User: How does this antibody Fv sit on its target, a DUF7723 domain-containing protein from Eubacteriales?

Target: MKLQDKKKIADEADMIINGYAFTKKEDKVFVVHLESFHHVAVIFHDNIIETNMDEIECQIVLDYYHKNKEFLEKNYAEVL

Starting design: VH: EVTLKESGPALVKPTQTLTLTCTFSGFSLPTLGMGVGWIRQPPGKALEWLANIYFNDDKHYNPSLKNRLTISKDTSKNQVVLTMTNMDPVDTATYYCARKVSDGFDVWGQGTMVTVSS VL: DIQMTQSPSSLSASVGDRVTITCLASEDISFRLAWYQQKPGKAPKLLIYAADSLQSGVPSRFSGSGSGTDYTLTISSLQPEDFATYYCQQDFLGPLTFGGGTKVEIK

Backbone model:
């Protein structure tokens, strides 16, 4: 994957936590490790359903997801 | 070694319900990040995705066939079952089961030919 | 639904030729594209995942490239065993969808 393509993934992410880019599309959240770009996961209904990460990394990613998932909701309103 | 094998009837009459079983070995479906999918291919035509089932029992269906398909698993038997209702001659195809991993189906069964004819 | 348009539908080439197959998605699929090889009477075999990542055991003459909506499978030096039909498949949004296939014939 080219550096330009990696930058596009990072720029379009809904949130980035400790090098993991989270992007919500429809009912899925796509997760990419920005330094490796080989470690990926797909979150559906609050669980990882597809991944090439090991169990330890999956648990780290799930912890980040659950602690921060309100930032993935596009109707999260800044009502001032 | 990872293997999958499809089983079911070779001949089905129109309006009948098709039940296909995928029996797999070399991996366990409770394994995080894994699933099994069904794909069909009419003779001489392209591949068409039908359904996936994941380790956590999440299910995804092709919306063009959603009301006709049911997918389920029996993890104790290493089996996934697909049921397709109201079969029609246009559903004549080879049916494959395959292991779903991130970004693709990495291991496929040999396929089973299902003919729908009166 | 994301439509995958594959071209050409068929081609003939000689051993040693460079072969290029294209796959066009109806919208951005963010590198979530796989390529499969299928020989007559056999199940498909995964060649490329994540648009450009070579599956284990696949010869290095196969490569994938592209971004956004435009993706390409290249066979750098066609071999007799590469006679097959090739399919792309997106795994991004909505139902998983396949291209129409490209039949490669060896002269």
């Amino acid at each position: 994957m080219k550096l330009q393509d990696k930058k596009k993934i990072a720029d379009e992410a809904d949130m980035i936590i400790n090098g993991y880019a989270f992007t919500k599309k429809e009912d899925k959240v796509f997760v990419v490790h920005l330094e490796s770009f080989h470690h990926v996961a797909v979150i559906f209904h609050d669980n990882i359903i597809e991944t090439n990460m090991d169990e330890i990394e999956c648990q780290i990613v799930l912890d980040y997801y659950h602690k921060n998932k309100e930032f993935l909701e596009k109707n999260y309103a800044e009502v001032l | 070694e990872v293997t999958l094998k499809e089983s079911g009837p070779a001949l089905v009459k129109p309006t009948q319900t098709l039940t296909l079983t995928c029996t797999f070995s070399g991996f366990s479906l409770p394994t995080l990040g894994m699933g099994v999918g069904w794909i069909r291919q009419p003779p001489g035509k392209a591949l068409e995705w039908l359904a996936n089932i994941y380790f956590n029992d999440d299910k995804h269906y092709n919306p063009s066939l959603k009301n006709r398909l049911t997918i389920s698993k029996d993890t104790s038997k290493n089996q996934v079952v697909l049921t397709m209702t109201n079969m029609d001659p246009v559903d004549t195809a080879t049916y494959y089961c395959a292991r779903k991993v991130s970004d693709g189906f990495d291991v496929w069964g040999q396929g089973t030919m299902v003919t729908v004819s009166s | 639904d994301i439509q995958m348009t594959q071209s050409p539908s068929s081609l003939s080439a000689s051993v040693g030729d460079r072969v290029t197959i294209t796959c066009l998605a109806s919208e951005d699929i963010s590198f979530r594209l796989a390529w499969y090889q299928q020989k007559p009477g056999k199940a498909p075999k995964l060649l490329i995942y994540a648009a450009d990542s070579l599956q284990s055991g696949v010869p290095s003459r196969f490569s994938g490239s592209g971004s956004g909506t435009d993706y390409t499978l290249t066979i750098s030096s066609l071999q007799p065993e590469d006679f097959a039909t090739y399919y792309c498949q997106q795994d991004f949004l909505g139902p998983l969808t396949f291209g129409g296939g490209t039949k490669v014939e060896i002269k």

Reply: The heavy-chain loops cover the target's I48–T51 strand and nearby F44, while the light-chain loops meet its N-terminal region, K25, E26 and F30. Numbering is sequential along each chain. However plausible, all structures and binding effects here are computed, not measured.

User: Is light-chain F92E harmful or helpful?

Reply: Harmful, the prediction suggests, so the start remains the baseline. The phenylalanine lies against target K25 and F30. Glutamate probably sacrifices that nonpolar contact, though the variant cannot be placed reliably.

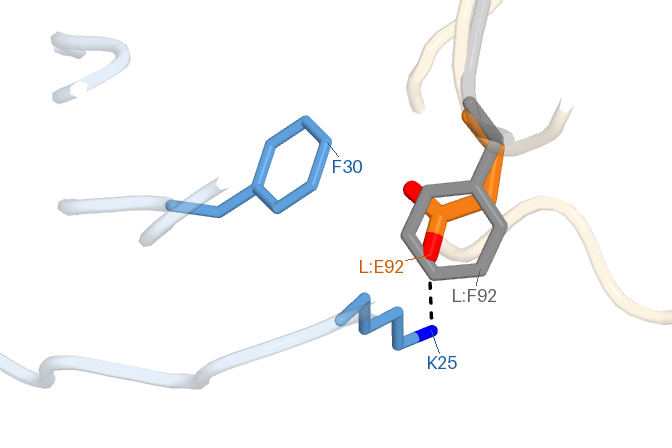
Light-chain F92E beside target K25 and F30, with the old side chain gray, the new one orange and target residues blue. Each close-up shows one of several predicted models, with close polar atoms joined by dashes; the description keeps to bonds found in a majority of the models.

User: Following heavy-chain F55Y, how does binding compare with the baseline?

Reply: It is predicted to be better, and this becomes the baseline. Tyrosine keeps the ring against target I48 and I49 and adds a hydrogen bond to the I48 backbone, a likely source of the gain. Heavy-chain L32 also reaches target I48.

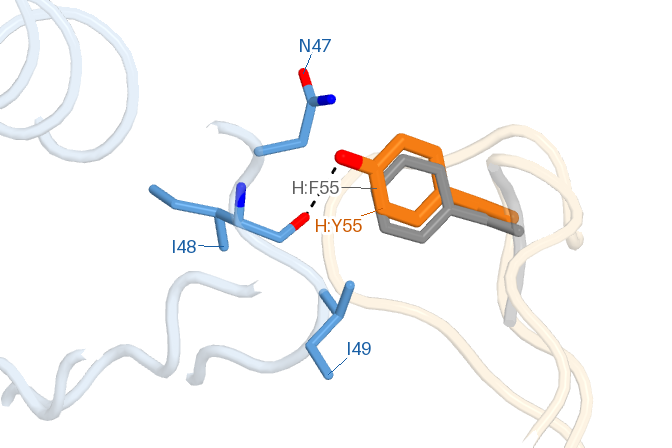
Heavy-chain F55Y with target N47, I48 and I49.

User: Imagine the baseline with only heavy-chain K100Y changed. How would its affinity compare?

Reply: Predicted affinity is far lower, so lysine stays. It forms a salt bridge with target E50, which a bulky, neutral tyrosine cannot reproduce. How the variant sits is uncertain.

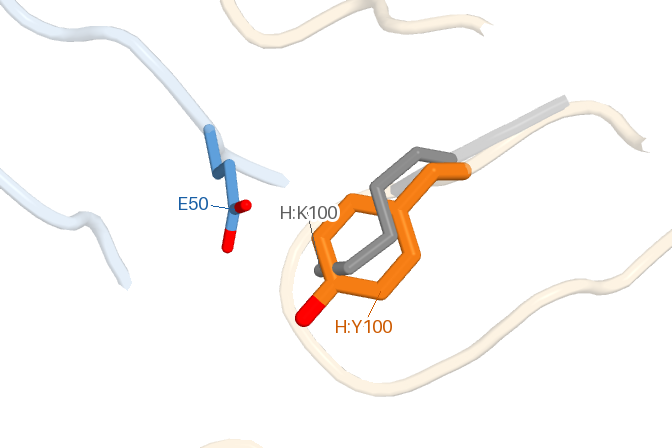
Heavy-chain K100Y overlaid on the baseline pose, with target E50.

User: Does light-chain F31T help or harm?

Reply: It is expected to harm binding and is dropped. The ring spans target M1, D5 and I9. Threonine is probably too small to cover that patch, although its own contacts are unresolved.

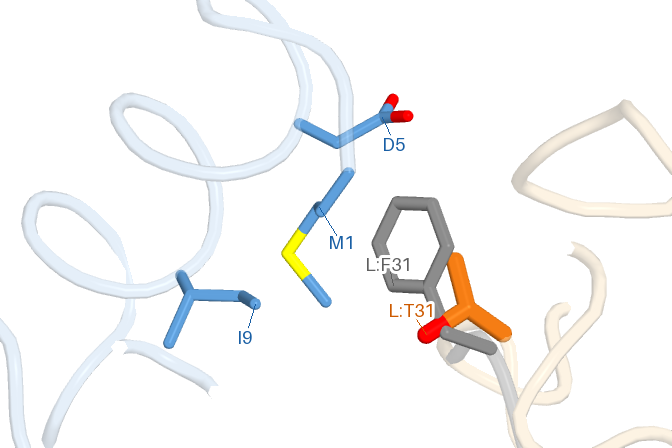
Light-chain F31T with target M1, D5 and I9.

User: After heavy-chain V101T, how does the binder compare?

Reply: It binds better in the prediction, and threonine is carried forward. Both side chains only graze target E50. Elsewhere, light-chain D28 comes near the like-charged target E12, and heavy-chain L32 leaves target I48. These contacts do not explain the gain.

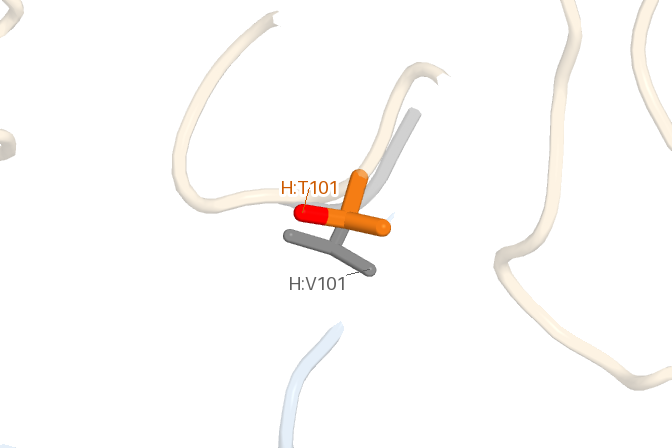
Heavy-chain V101T, with no target residue near enough to draw.

User: Suppose only heavy-chain Y54L is added. What happens to affinity?

Reply: Computed affinity falls sharply, so tyrosine stays. It rests on target I49 and E50 and hydrogen-bonds to E50. The variant has no dependable pose, but leucine offers neither the flat ring nor the hydroxyl, and both may matter.

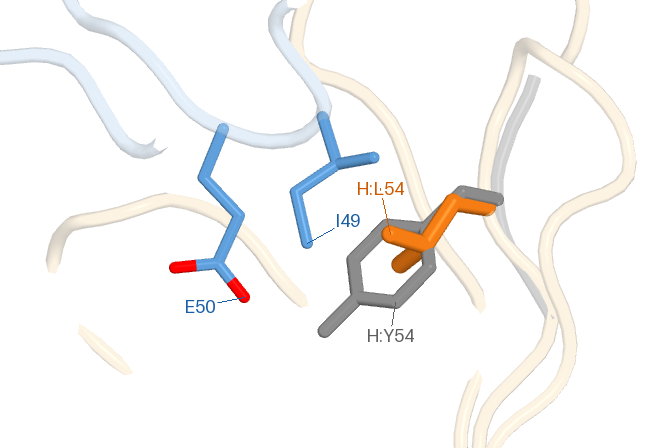
Heavy-chain Y54L overlaid on the baseline pose, with target I49 and E50.

User: Is light-chain D52I helpful or harmful?

Reply: Very harmful, by prediction, and it is not kept. Aspartate hydrogen-bonds to the backbone of target M1, whereas isoleucine leans on target M1, F37 and H38. New hydrogen bonds join heavy-chain D103 to target N52 and light-chain S53 to target H38, while heavy-chain D58 leaves target I49 and light-chain L93 leaves target F30. The additions apparently fail to repay the lost backbone bond and packing.

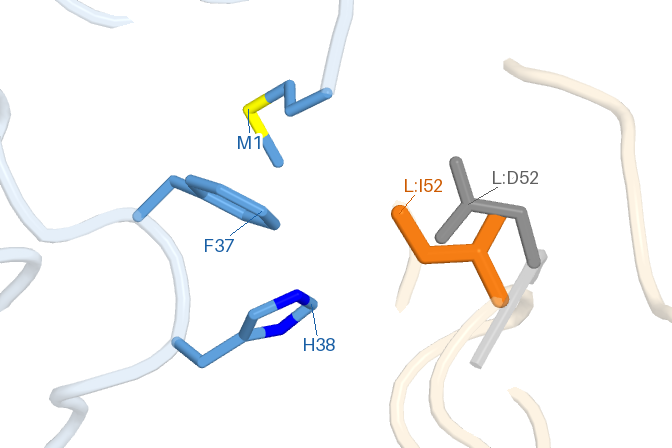
Light-chain D52I with target M1, F37 and H38.

User: Following heavy-chain Y54E, how does binding compare?

Reply: It is predicted to be far worse, and the baseline holds. As with leucine, the ring against target I49 and the hydroxyl bonded to target E50 are gone. Glutamate may also repel E50, though its placement is uncertain.

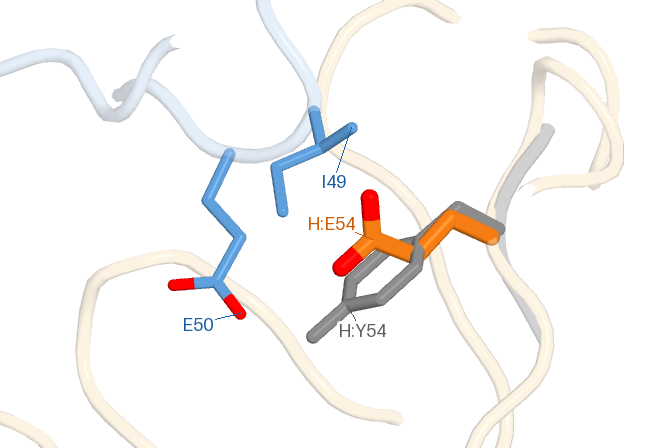
Heavy-chain Y54E overlaid on the baseline pose, with target I49 and E50.

User: Picture a version differing only by heavy-chain G33E. How would its affinity compare?

Reply: Expected affinity is much lower, so glycine remains. It lies just at the surface of target I49, E50 and T51. No reliable pose emerges, but glutamate could crowd that strand and bring another negative charge near E50.

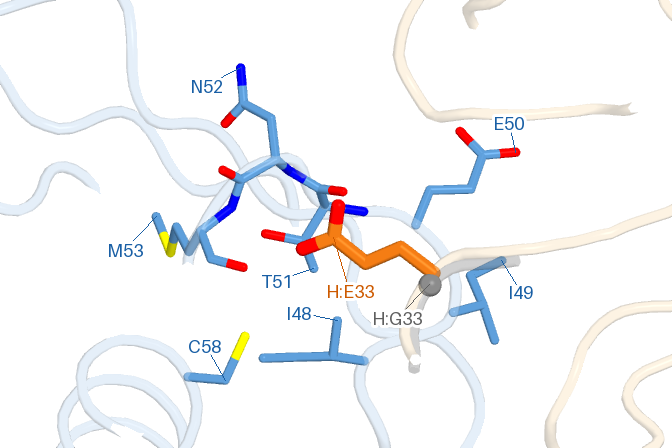
Heavy-chain G33E overlaid on the baseline pose, with target I48 through M53 and C58.

User: Are light-chain F31L and L93F together harmful or helpful?

Reply: Harmful, as modelled, and neither is kept. Light-chain L31 retains target M1 and D5 but misses I9. Light-chain F93 retains target K25 and E26 but misses F30. The lost packing may outweigh a new hydrogen bond from the light-chain G94 backbone to target E26, but this trial cannot separate the substitutions.

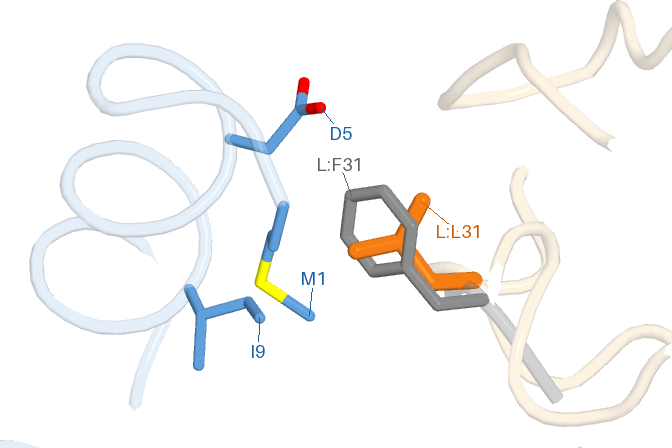
Light-chain F31L with target M1, D5 and I9.

User: With heavy-chain S102I, how does the binder compare?

Reply: It is predicted to bind better and becomes the baseline. Serine contacts target E50 and T51; isoleucine keeps both and extends to V40 and N52. Its larger nonpolar side chain plausibly fills space that serine leaves empty.

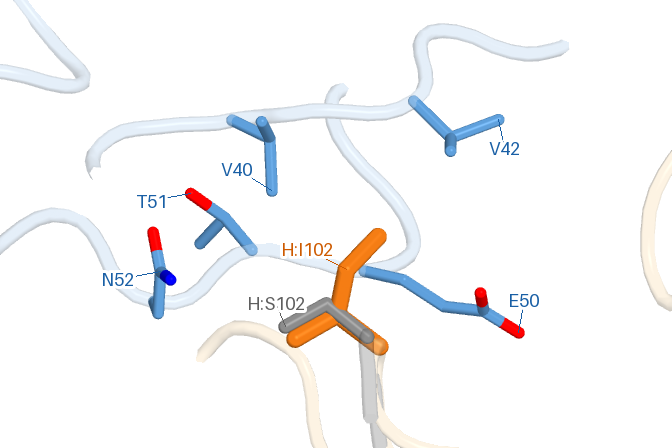
Heavy-chain S102I with target V40, V42, E50, T51 and N52.

User: Imagine adding both heavy-chain N56I and T101W. Where would affinity stand?

Reply: Lower, by prediction, so both are dropped. Heavy-chain N56 only skims target N47 through I49, as heavy-chain T101 does target E50. The new isoleucine settles on target I49, the tryptophan on target N52, and heavy-chain L32 gains target T51. These added contacts leave the decline unexplained, and neither substitution can be singled out.

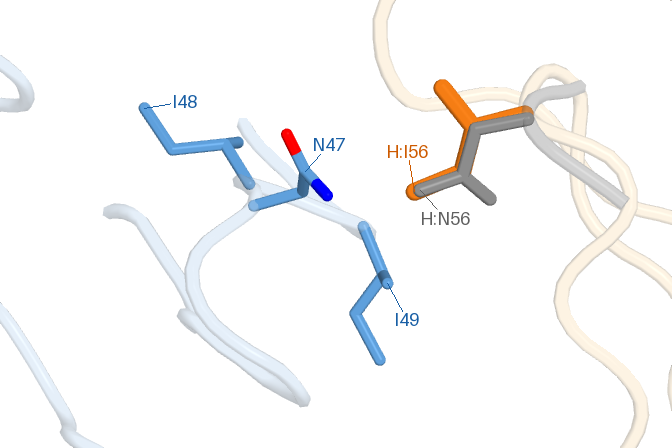
Heavy-chain N56I with target N47, I48 and I49.

User: Does pairing heavy-chain H60F with light-chain G94T help or harm?

Reply: It is predicted to help, and both enter the baseline. Phenylalanine keeps histidine's contact with target F44 and adds I49, a nonpolar patch that should suit it. Threonine only brushes target E26 and K28, much as glycine does E26. Heavy-chain Y55 loses its packing against target I48. The credit belongs to the pair, since neither is tried alone.

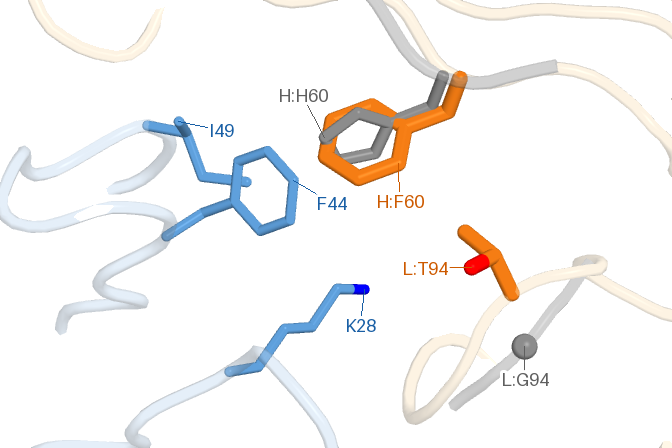
Heavy-chain H60F and light-chain G94T with target K28, F44 and I49.

User: Following heavy-chain K100N, how does binding compare?

Reply: Modelled binding is worse, so lysine stays. Asparagine scarcely reaches target E50, and the salt bridge disappears, along with a backbone hydrogen bond from light-chain F92 to target K28. Light-chain D91 no longer sits near the like-charged target E50, but that seems insufficient compensation. Both neutral replacements point to the value of lysine's charge.

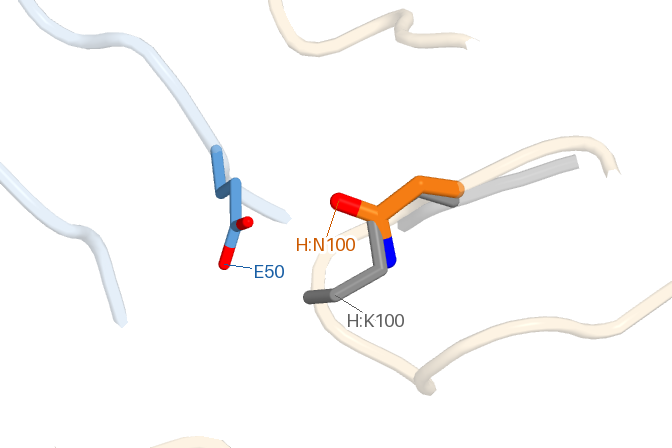
Heavy-chain K100N with target E50.

User: If light-chain R32F were the only difference, how would affinity compare?

Reply: Predicted affinity is roughly unchanged, and the baseline keeps arginine. Both side chains lie against target F30. Phenylalanine also reaches target V40, without evident benefit.

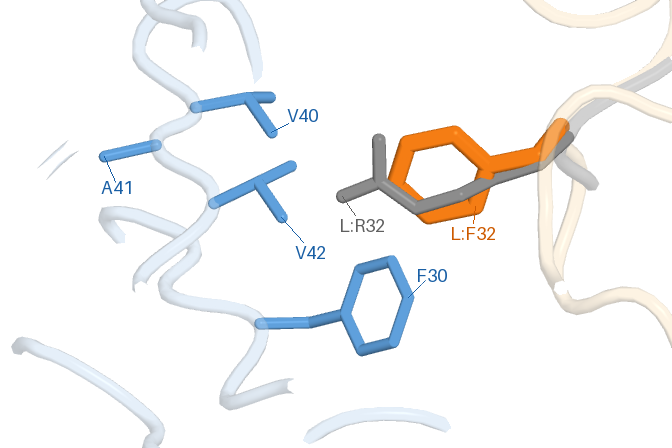
Light-chain R32F with target F30, V40, A41 and V42.

User: Which design ranks best overall?

Reply: The one carrying heavy-chain F55Y, H60F, V101T and S102I with light-chain G94T. It is predicted to bind far better than the start, with a confidently modelled interface.

Final design: VH: EVTLKESGPALVKPTQTLTLTCTFSGFSLPTLGMGVGWIRQPPGKALEWLANIYYNDDKFYNPSLKNRLTISKDTSKNQVVLTMTNMDPVDTATYYCARKTIDGFDVWGQGTMVTVSS VL: DIQMTQSPSSLSASVGDRVTITCLASEDISFRLAWYQQKPGKAPKLLIYAADSLQSGVPSRFSGSGSGTDYTLTISSLQPEDFATYYCQQDFLTPLTFGGGTKVEIK

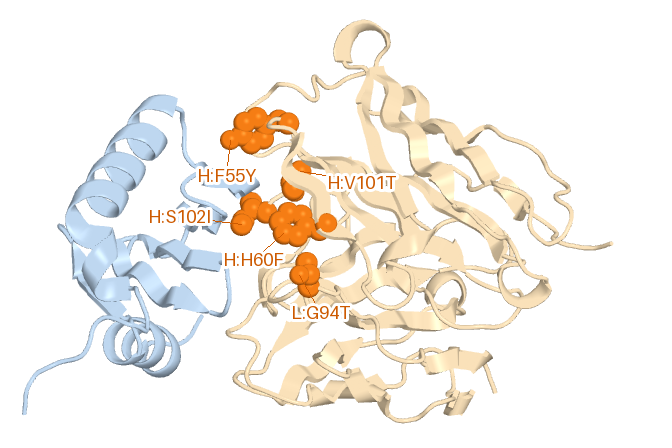
The whole final complex, with the target pale blue, the binder pale orange and side chains differing from the start as orange spheres.

User: What does this target want from a binder?

Reply: The predictions favor holding target E50 with a positive charge at heavy-chain K100 and a hydrogen-bonding ring at heavy-chain Y54. Around that strand, they favor heavy-chain Y55 bonding to the target backbone and nonpolar bulk at heavy-chain I102. Heavy-chain F60 and light-chain T94 are favored together, and heavy-chain T101 for unclear reasons. On the light-chain side, they favor aromatic F31 and F92, plus D52 bonding to target M1.

They disfavor removing E50's partners, putting glutamate at heavy-chain G33 or light-chain F92, and trading a specific polar bond for more nonpolar contact.